Client: The target is a patatin-like phospholipase family protein from Burkholderiales.

Target sequence: MSSPRLSRRAFTLACASAALAACTSTGTKPTTGAATPTNPTQPREKPIRVGVALGGGAARGFAHVGVLKALEARGIPVEFVAGTSAGSVVGALYASGMNALQINKLALTMDEASISDWATPFRSRGLLQGIALQNFINKTLNNRPIEKMAKPLGIVATDLKSGQPILFQRGNTGLAVRASCSVPSVFEPVRIGDREYVDGGLVSPVPASFARKMGADFVIAVDISSRPDGAATGNPIEMLLQTFTIMGQTIKTYELDKYADVVIRPNLAAMGGSDFNQRNAAILAGEEAVARIMPELQRKLAAARSATAAA

Starting minibinder: MSSIEVRLVEVDVDEDGRPRLRVYQVRTSDGKFVVNILYFRRDDGDLEILIFINNLETKQLRYYRKRLRR

Predicted starting complex, target first:
């Protein structure tokens, strides 16, 4: 009548041995079934690393908030952030770990004077310094440097001495954003070390190539530099911003065609570059632009994941 | 002898129809360079001239600015 004890102990040892054999099945034993291919294909989907390239456009930059909000809501992962000018402002906030809803709330509630020296009368012969923007970014981010962001961040400016684009990936975030936003004839060039910098939009209006350089396999470019409809430009700052938009059309087309997988173009035709009163409309335009392109974006992203798996 | 193509790509005018901004774009025939030449009048009456020379392959910019008293 004591067989149950032996069978229970034998069963326990067998289960333990099977578990230990499974644990020590030491996948070190090649599943050699000898049928192991000599050139194994990567059987698992390689993660596609998505980057966003956030273009310049002054006050139109609020549309980036709407784009990021819609991408997050749709579960599109973003790993790399490249920003030029206004795109560097939103890019820095996003890369710091703020979600798009937090950025949206900040964008709608911030004091316009805190971030914009653009309200200064243009009739002055002096140039603006951009210190208010620098201080706003650094205070908002608790002085977090670029390299300590939750997501890799690149901020694009133009080096005046070399004429080359520079991608700031380290150092003072607010200072790099200020340099990226220093539009010629409006702001003074920004000195960092022995170099002077101006707005990155002069060389990279939408930094798609820099998102690639940072490591993105799939680049979502956000182009906020559409021309306004019927623009009567009585405001000299607005006139100058519109001119840089026109110049950027030529420069950005080459970059977007070559380096962007998808281009999101919010409809901002009714919004000038200095129109900070249209924040909510710009955010909505960004959301709507993502909605329009989401079928294409999802299809292209799926195709990119399939091509990587087959390699 | 590269050929050069010059285009007037933007004109803005004041209320009296006078030019306030002109933008000329120059392209080289090899497609490697774009030059934007801006002439505009500031509200204080000064003329400002900006020249942007972009190399589209290297992304290098040459930038010149001159502000002339009217």

Consultant: All structures and binding effects here are model predictions, and experiments might show otherwise.

Client: The binder's Arg41, on its third strand, has no steady target contact. Does Arg41 to Lys leave binding unchanged?

Consultant: Yes, essentially unchanged in the prediction. Lysine keeps the charge and makes no steady contact either. The starting design remains the template, the best so far on which each mutant is built.

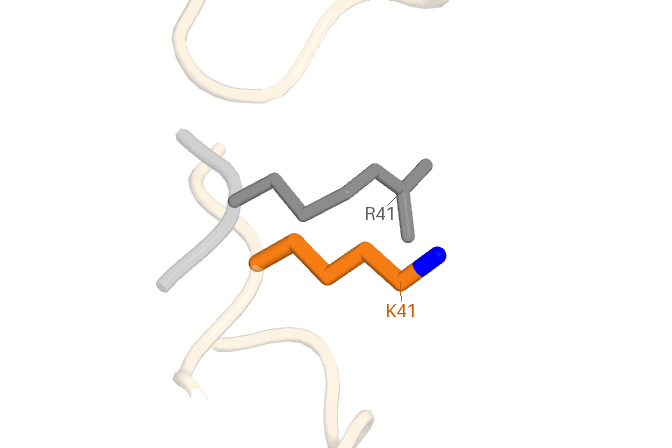
Arg41 to Lys, with no target residue near enough to draw; close-ups show old side chains in gray, new ones in orange and target residues in blue. These views use one predicted model apiece and draw its polar contacts as dashes; only those that persist from model to model count as bonds in the text.

Client: The binder's Asn36, on the same strand, rests against the target's Met247. What would you expect from Asn36 to Asp?

Consultant: Probably weaker binding, so the template stays. No reliable bound arrangement emerges, perhaps because a charge is costly to bury against methionine.

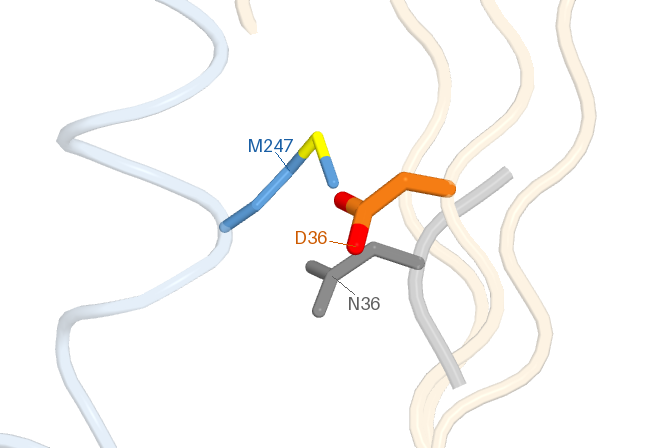
Asn36 to Asp, beside the target's Met247.

Client: Leu50, on the binder's fourth strand, grazes the target's Ser185. Is Leu50 to His affinity-enhancing, affinity-reducing or neutral?

Consultant: Affinity-enhancing, as modelled, and this mutant becomes the template. Histidine hydrogen-bonds to Ser185, which leucine's side chain cannot do. That plausibly outweighs the binder's Leu38 losing contact with the target's Thr243.

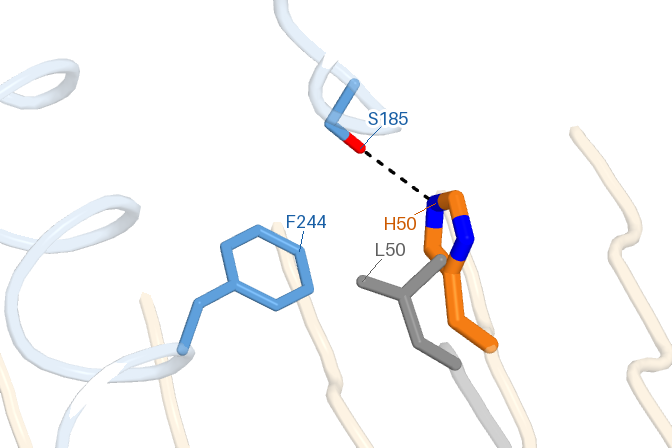
Leu50 to His, with the target's Ser185 and Phe244.

Client: Lys59, on the binder's fifth strand, lies against the target's Pro165 and forms a salt bridge with its Glu255. Does Lys59 to Ser give the target a stronger partner than the template?

Consultant: No, a predicted equivalent, so it is not kept. Serine retains the Pro165 contact without the salt bridge, while the binder's Glu10 gains a hydrogen bond to the target's Thr243. The bridge appears dispensable.

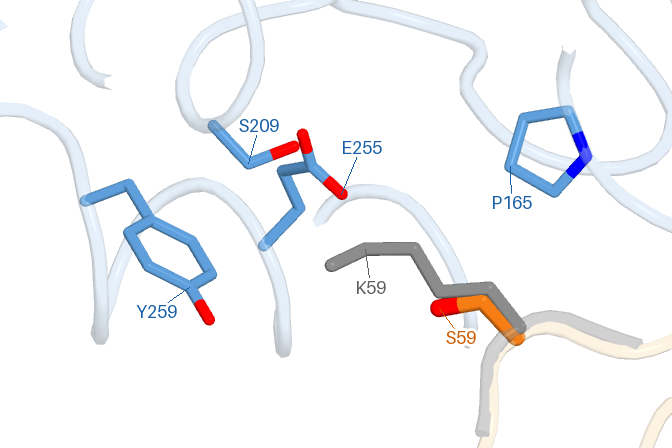
Lys59 to Ser, with the target's Pro165, Ser209, Glu255 and Tyr259.

Client: The binder's loop residue Thr58 only brushes the target's Gln164. Weaker or stronger with Thr58 to Asp?

Consultant: Neither, by prediction, and the template stands. Aspartate is just as peripheral, which probably explains the tolerance, though the binder's Arg42 loses contact with the target's Phe122.

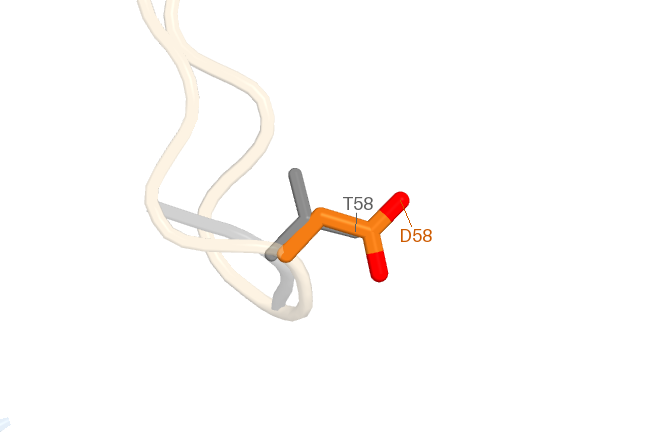
Thr58 to Asp, with no target residue near enough to draw.

Client: Asp12, on the binder's first strand, sits against the target's helical Met239. Does Asp12 to Phe leave binding unchanged?

Consultant: No, predicted binding rises sharply, making this the template. Phenylalanine covers the target's Ala232, Met239 and Gln242, and its ring likely suits this largely nonpolar patch better than a charge. The binder's Arg20 now meets Met239, and its Leu38 regains Thr243. Its Arg42 gains a hydrogen bond to the target's Ser185, while His50, still carried forward, loses its own.

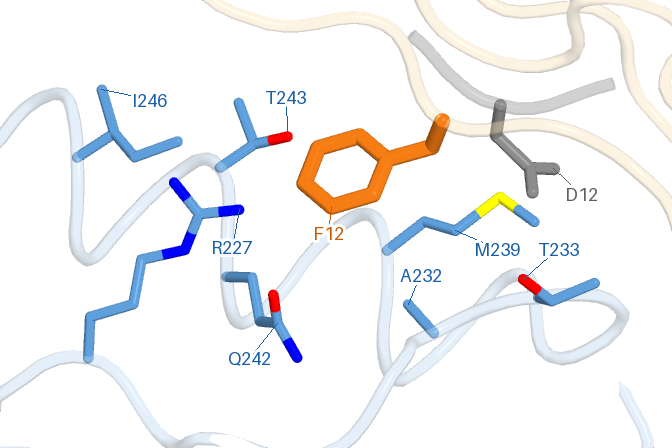
Asp12 to Phe, with target residues including Ala232, Met239 and Gln242.

Client: With that ring on Ala232, Met239 and Gln242, what would you expect from Phe12 to Leu?

Consultant: Probably much weaker binding, so Phe12 stays. Leucine reaches only Met239, as aspartate did. Elsewhere, the binder's Leu56 gains the target's Tyr254, and its Phe52 loses Pro184. Hydrophobicity alone seems insufficient here without the ring's reach.

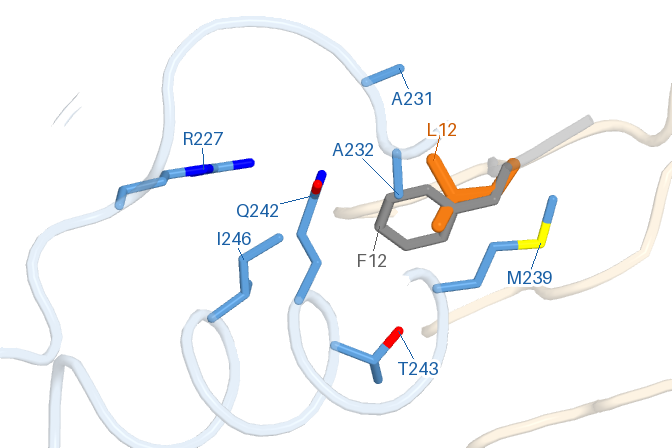
Phe12 to Leu, with target residues including Ala232, Met239 and Gln242.

Client: Glu48, on the binder's fourth strand, hydrogen-bonds to the target's Ser185. How would you classify Glu48 to Tyr?

Consultant: Strongly affinity-reducing in the model, and it is dropped. Tyrosine finds no lasting contact, and the binder's Arg42 loses a hydrogen bond to Ser185, although His50 recovers one. Glutamate may organize a polar network that the bulky ring disrupts.

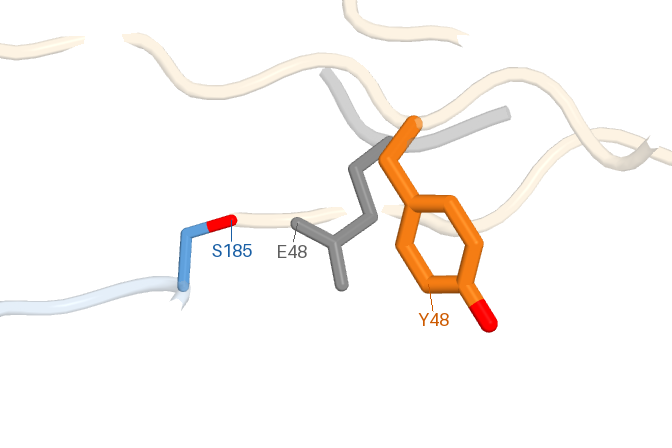
Glu48 to Tyr, beside the target's Ser185.

Client: Tyr63, on the binder's fifth strand, leans on the target's loop residues Leu160 and Pro184. Does Tyr63 to Asn make a stronger partner?

Consultant: No, a far weaker one is predicted, so tyrosine stays. Asparagine only skims Leu160, and is probably too short and polar to cover these nonpolar residues. The binder's Arg42 also loses its hydrogen bonds to the target's Ser185, and its Arg20 leaves Pro236.

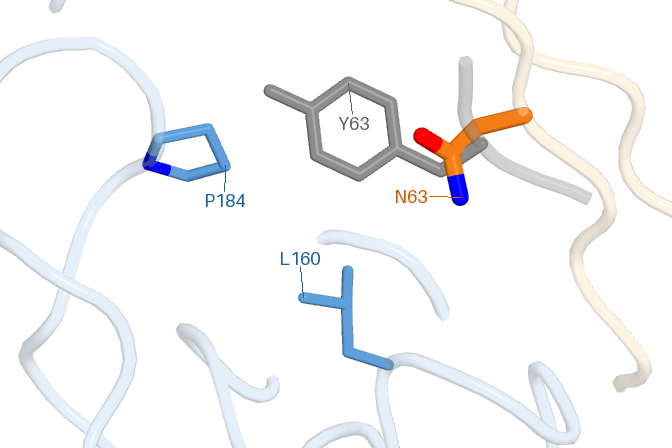
Tyr63 to Asn, with the target's Leu160 and Pro184.

Client: The binder's loop residue Glu15 touches the target's Thr233. Weaker or stronger with Glu15 to Ala?

Consultant: Neither, as computed, leaving the template as it is. Alanine makes only glancing contact with the target's Thr233 and Gly234, suggesting that glutamate's length and charge add little.

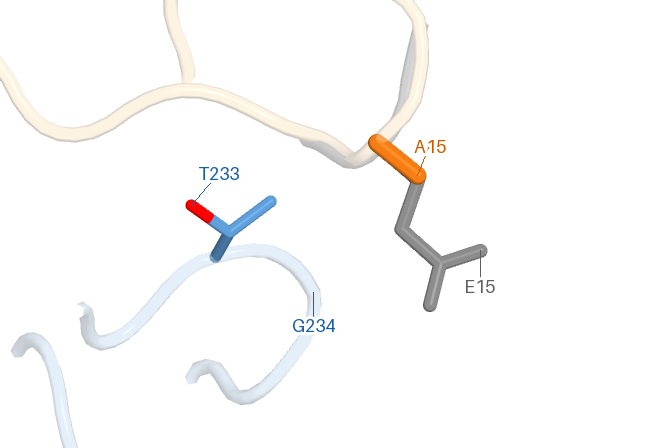
Glu15 to Ala, with the target's Thr233 and Gly234.

Client: Phe52, on the binder's fourth strand, nestles among the target's Pro184, Leu202, Phe244 and Met247. Does Phe52 to Leu leave binding unchanged?

Consultant: No, predicted binding falls steeply, and Phe52 is retained. The mutant has no dependable placement on the target. Leucine probably underfills this hydrophobic pocket.

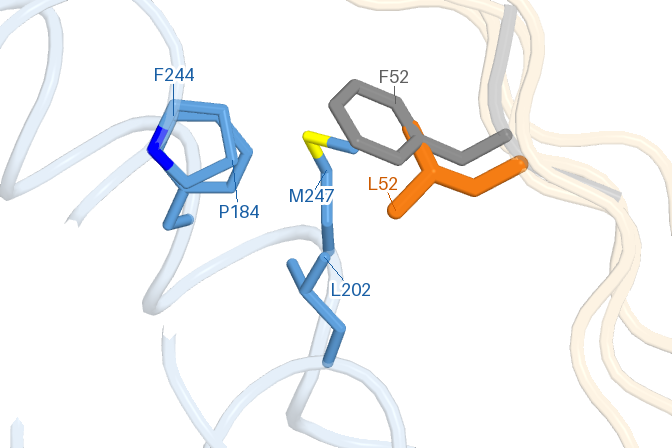
Phe52 to Leu, with the target's Pro184, Leu202, Phe244 and Met247.

Client: Back at the binder's Asn36, against the target's Met247, what would you expect from Asn36 to Lys?

Consultant: Probably much weaker binding, so asparagine stays. Lysine still touches Met247, but the binder shifts. Despite new contacts elsewhere, its Glu10 loses the target's Ile246 and a salt bridge with Arg227, and its Phe12 leaves Ala232. Taken with the aspartate mutant, this suggests that neither charge suits the spot.

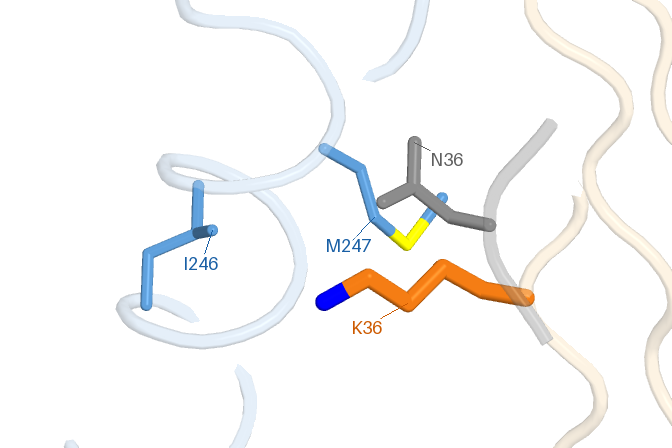
Asn36 to Lys, with the target's Ile246 and Met247.

Client: Gln60, on the binder's fifth strand, hydrogen-bonds to the backbone of the target's Ser162 and lies along its Gly163 and Gln164. How would you classify Gln60 to Leu?

Consultant: Strongly affinity-reducing by prediction, and it is not adopted. The model finds no convincing way to seat this mutant. Leucine's side chain cannot form that hydrogen bond, which may help align the binder's strand with the target's.

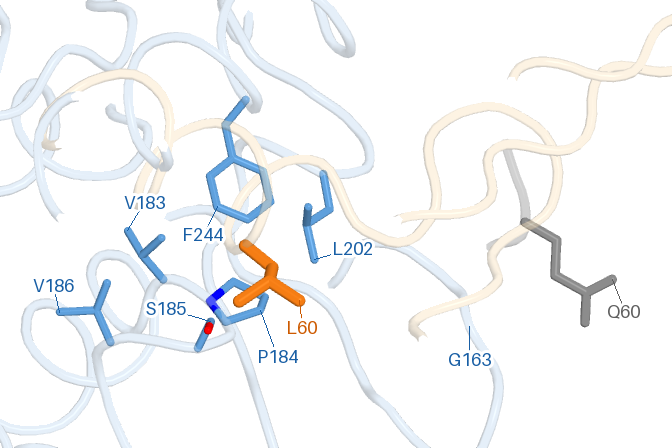
Gln60 to Leu, laid onto the template's pose, with target residues including Gly163, Pro184 and Leu202.

Client: The binder's Leu61 pairs backbone to backbone with the target's Gly163 and also contacts its Leu202 and Val203. Does Leu61 to Tyr make a stronger partner?

Consultant: No, a much weaker one in the prediction, so leucine stays. Tyrosine keeps those contacts and adds the target's Thr158, while the binder's Phe12 gains Ile246. However, the binder's Phe40 leaves the target's Phe122, and its Arg42 loses its hydrogen bonds to Ser185. The larger ring may nudge the sheet out of place, though the local contacts alone don't explain the drop.

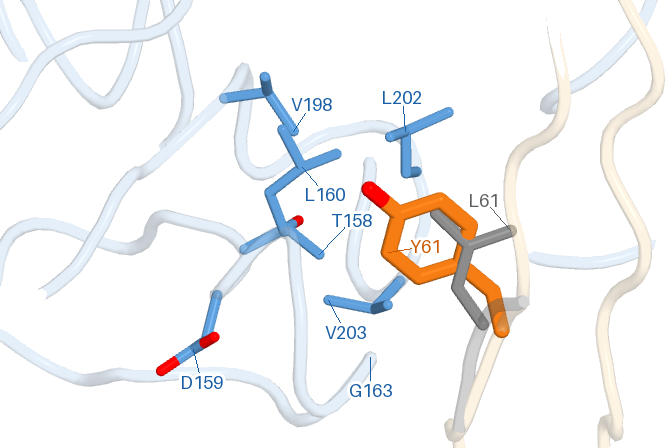
Leu61 to Tyr, with target residues including Thr158, Gly163, Leu202 and Val203.

Client: Which design is best overall?

Consultant: The one carrying Leu50 to His and Asp12 to Phe, predicted to bind far better than the start.

Final sequence: MSSIEVRLVEVFVDEDGRPRLRVYQVRTSDGKFVVNILYFRRDDGDLEIHIFINNLETKQLRYYRKRLRR

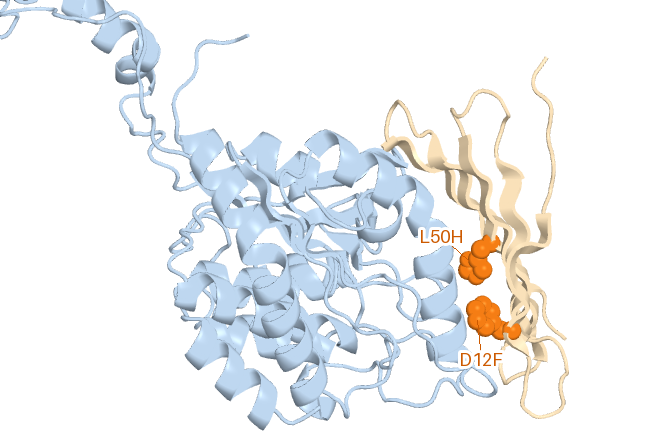
The final complex, with the target pale blue, the binder pale orange and the mutated side chains as orange spheres.

Client: What does this target want from a binder?

Consultant: The predictions favor aromatic rings at three binder positions: Phe12 over the target's Met239 patch, Phe52 in the pocket by its Phe244, and Tyr63 on its Leu160 and Pro184. Along the target's Gly163 strand, they favor hydrogen-bonding Gln60 and medium-sized, nonpolar Leu61. Around the target's Ser185, they favor polar partners such as Glu48 and His50, although His50 ends up touching it without a hydrogen bond. Binder positions 15, 41, 58 and 59 tolerate the mutations tried.

The models argue against shrinking those rings, placing either charge at binder position 36, removing the polar group at 60, or putting tyrosine at 48 or 61.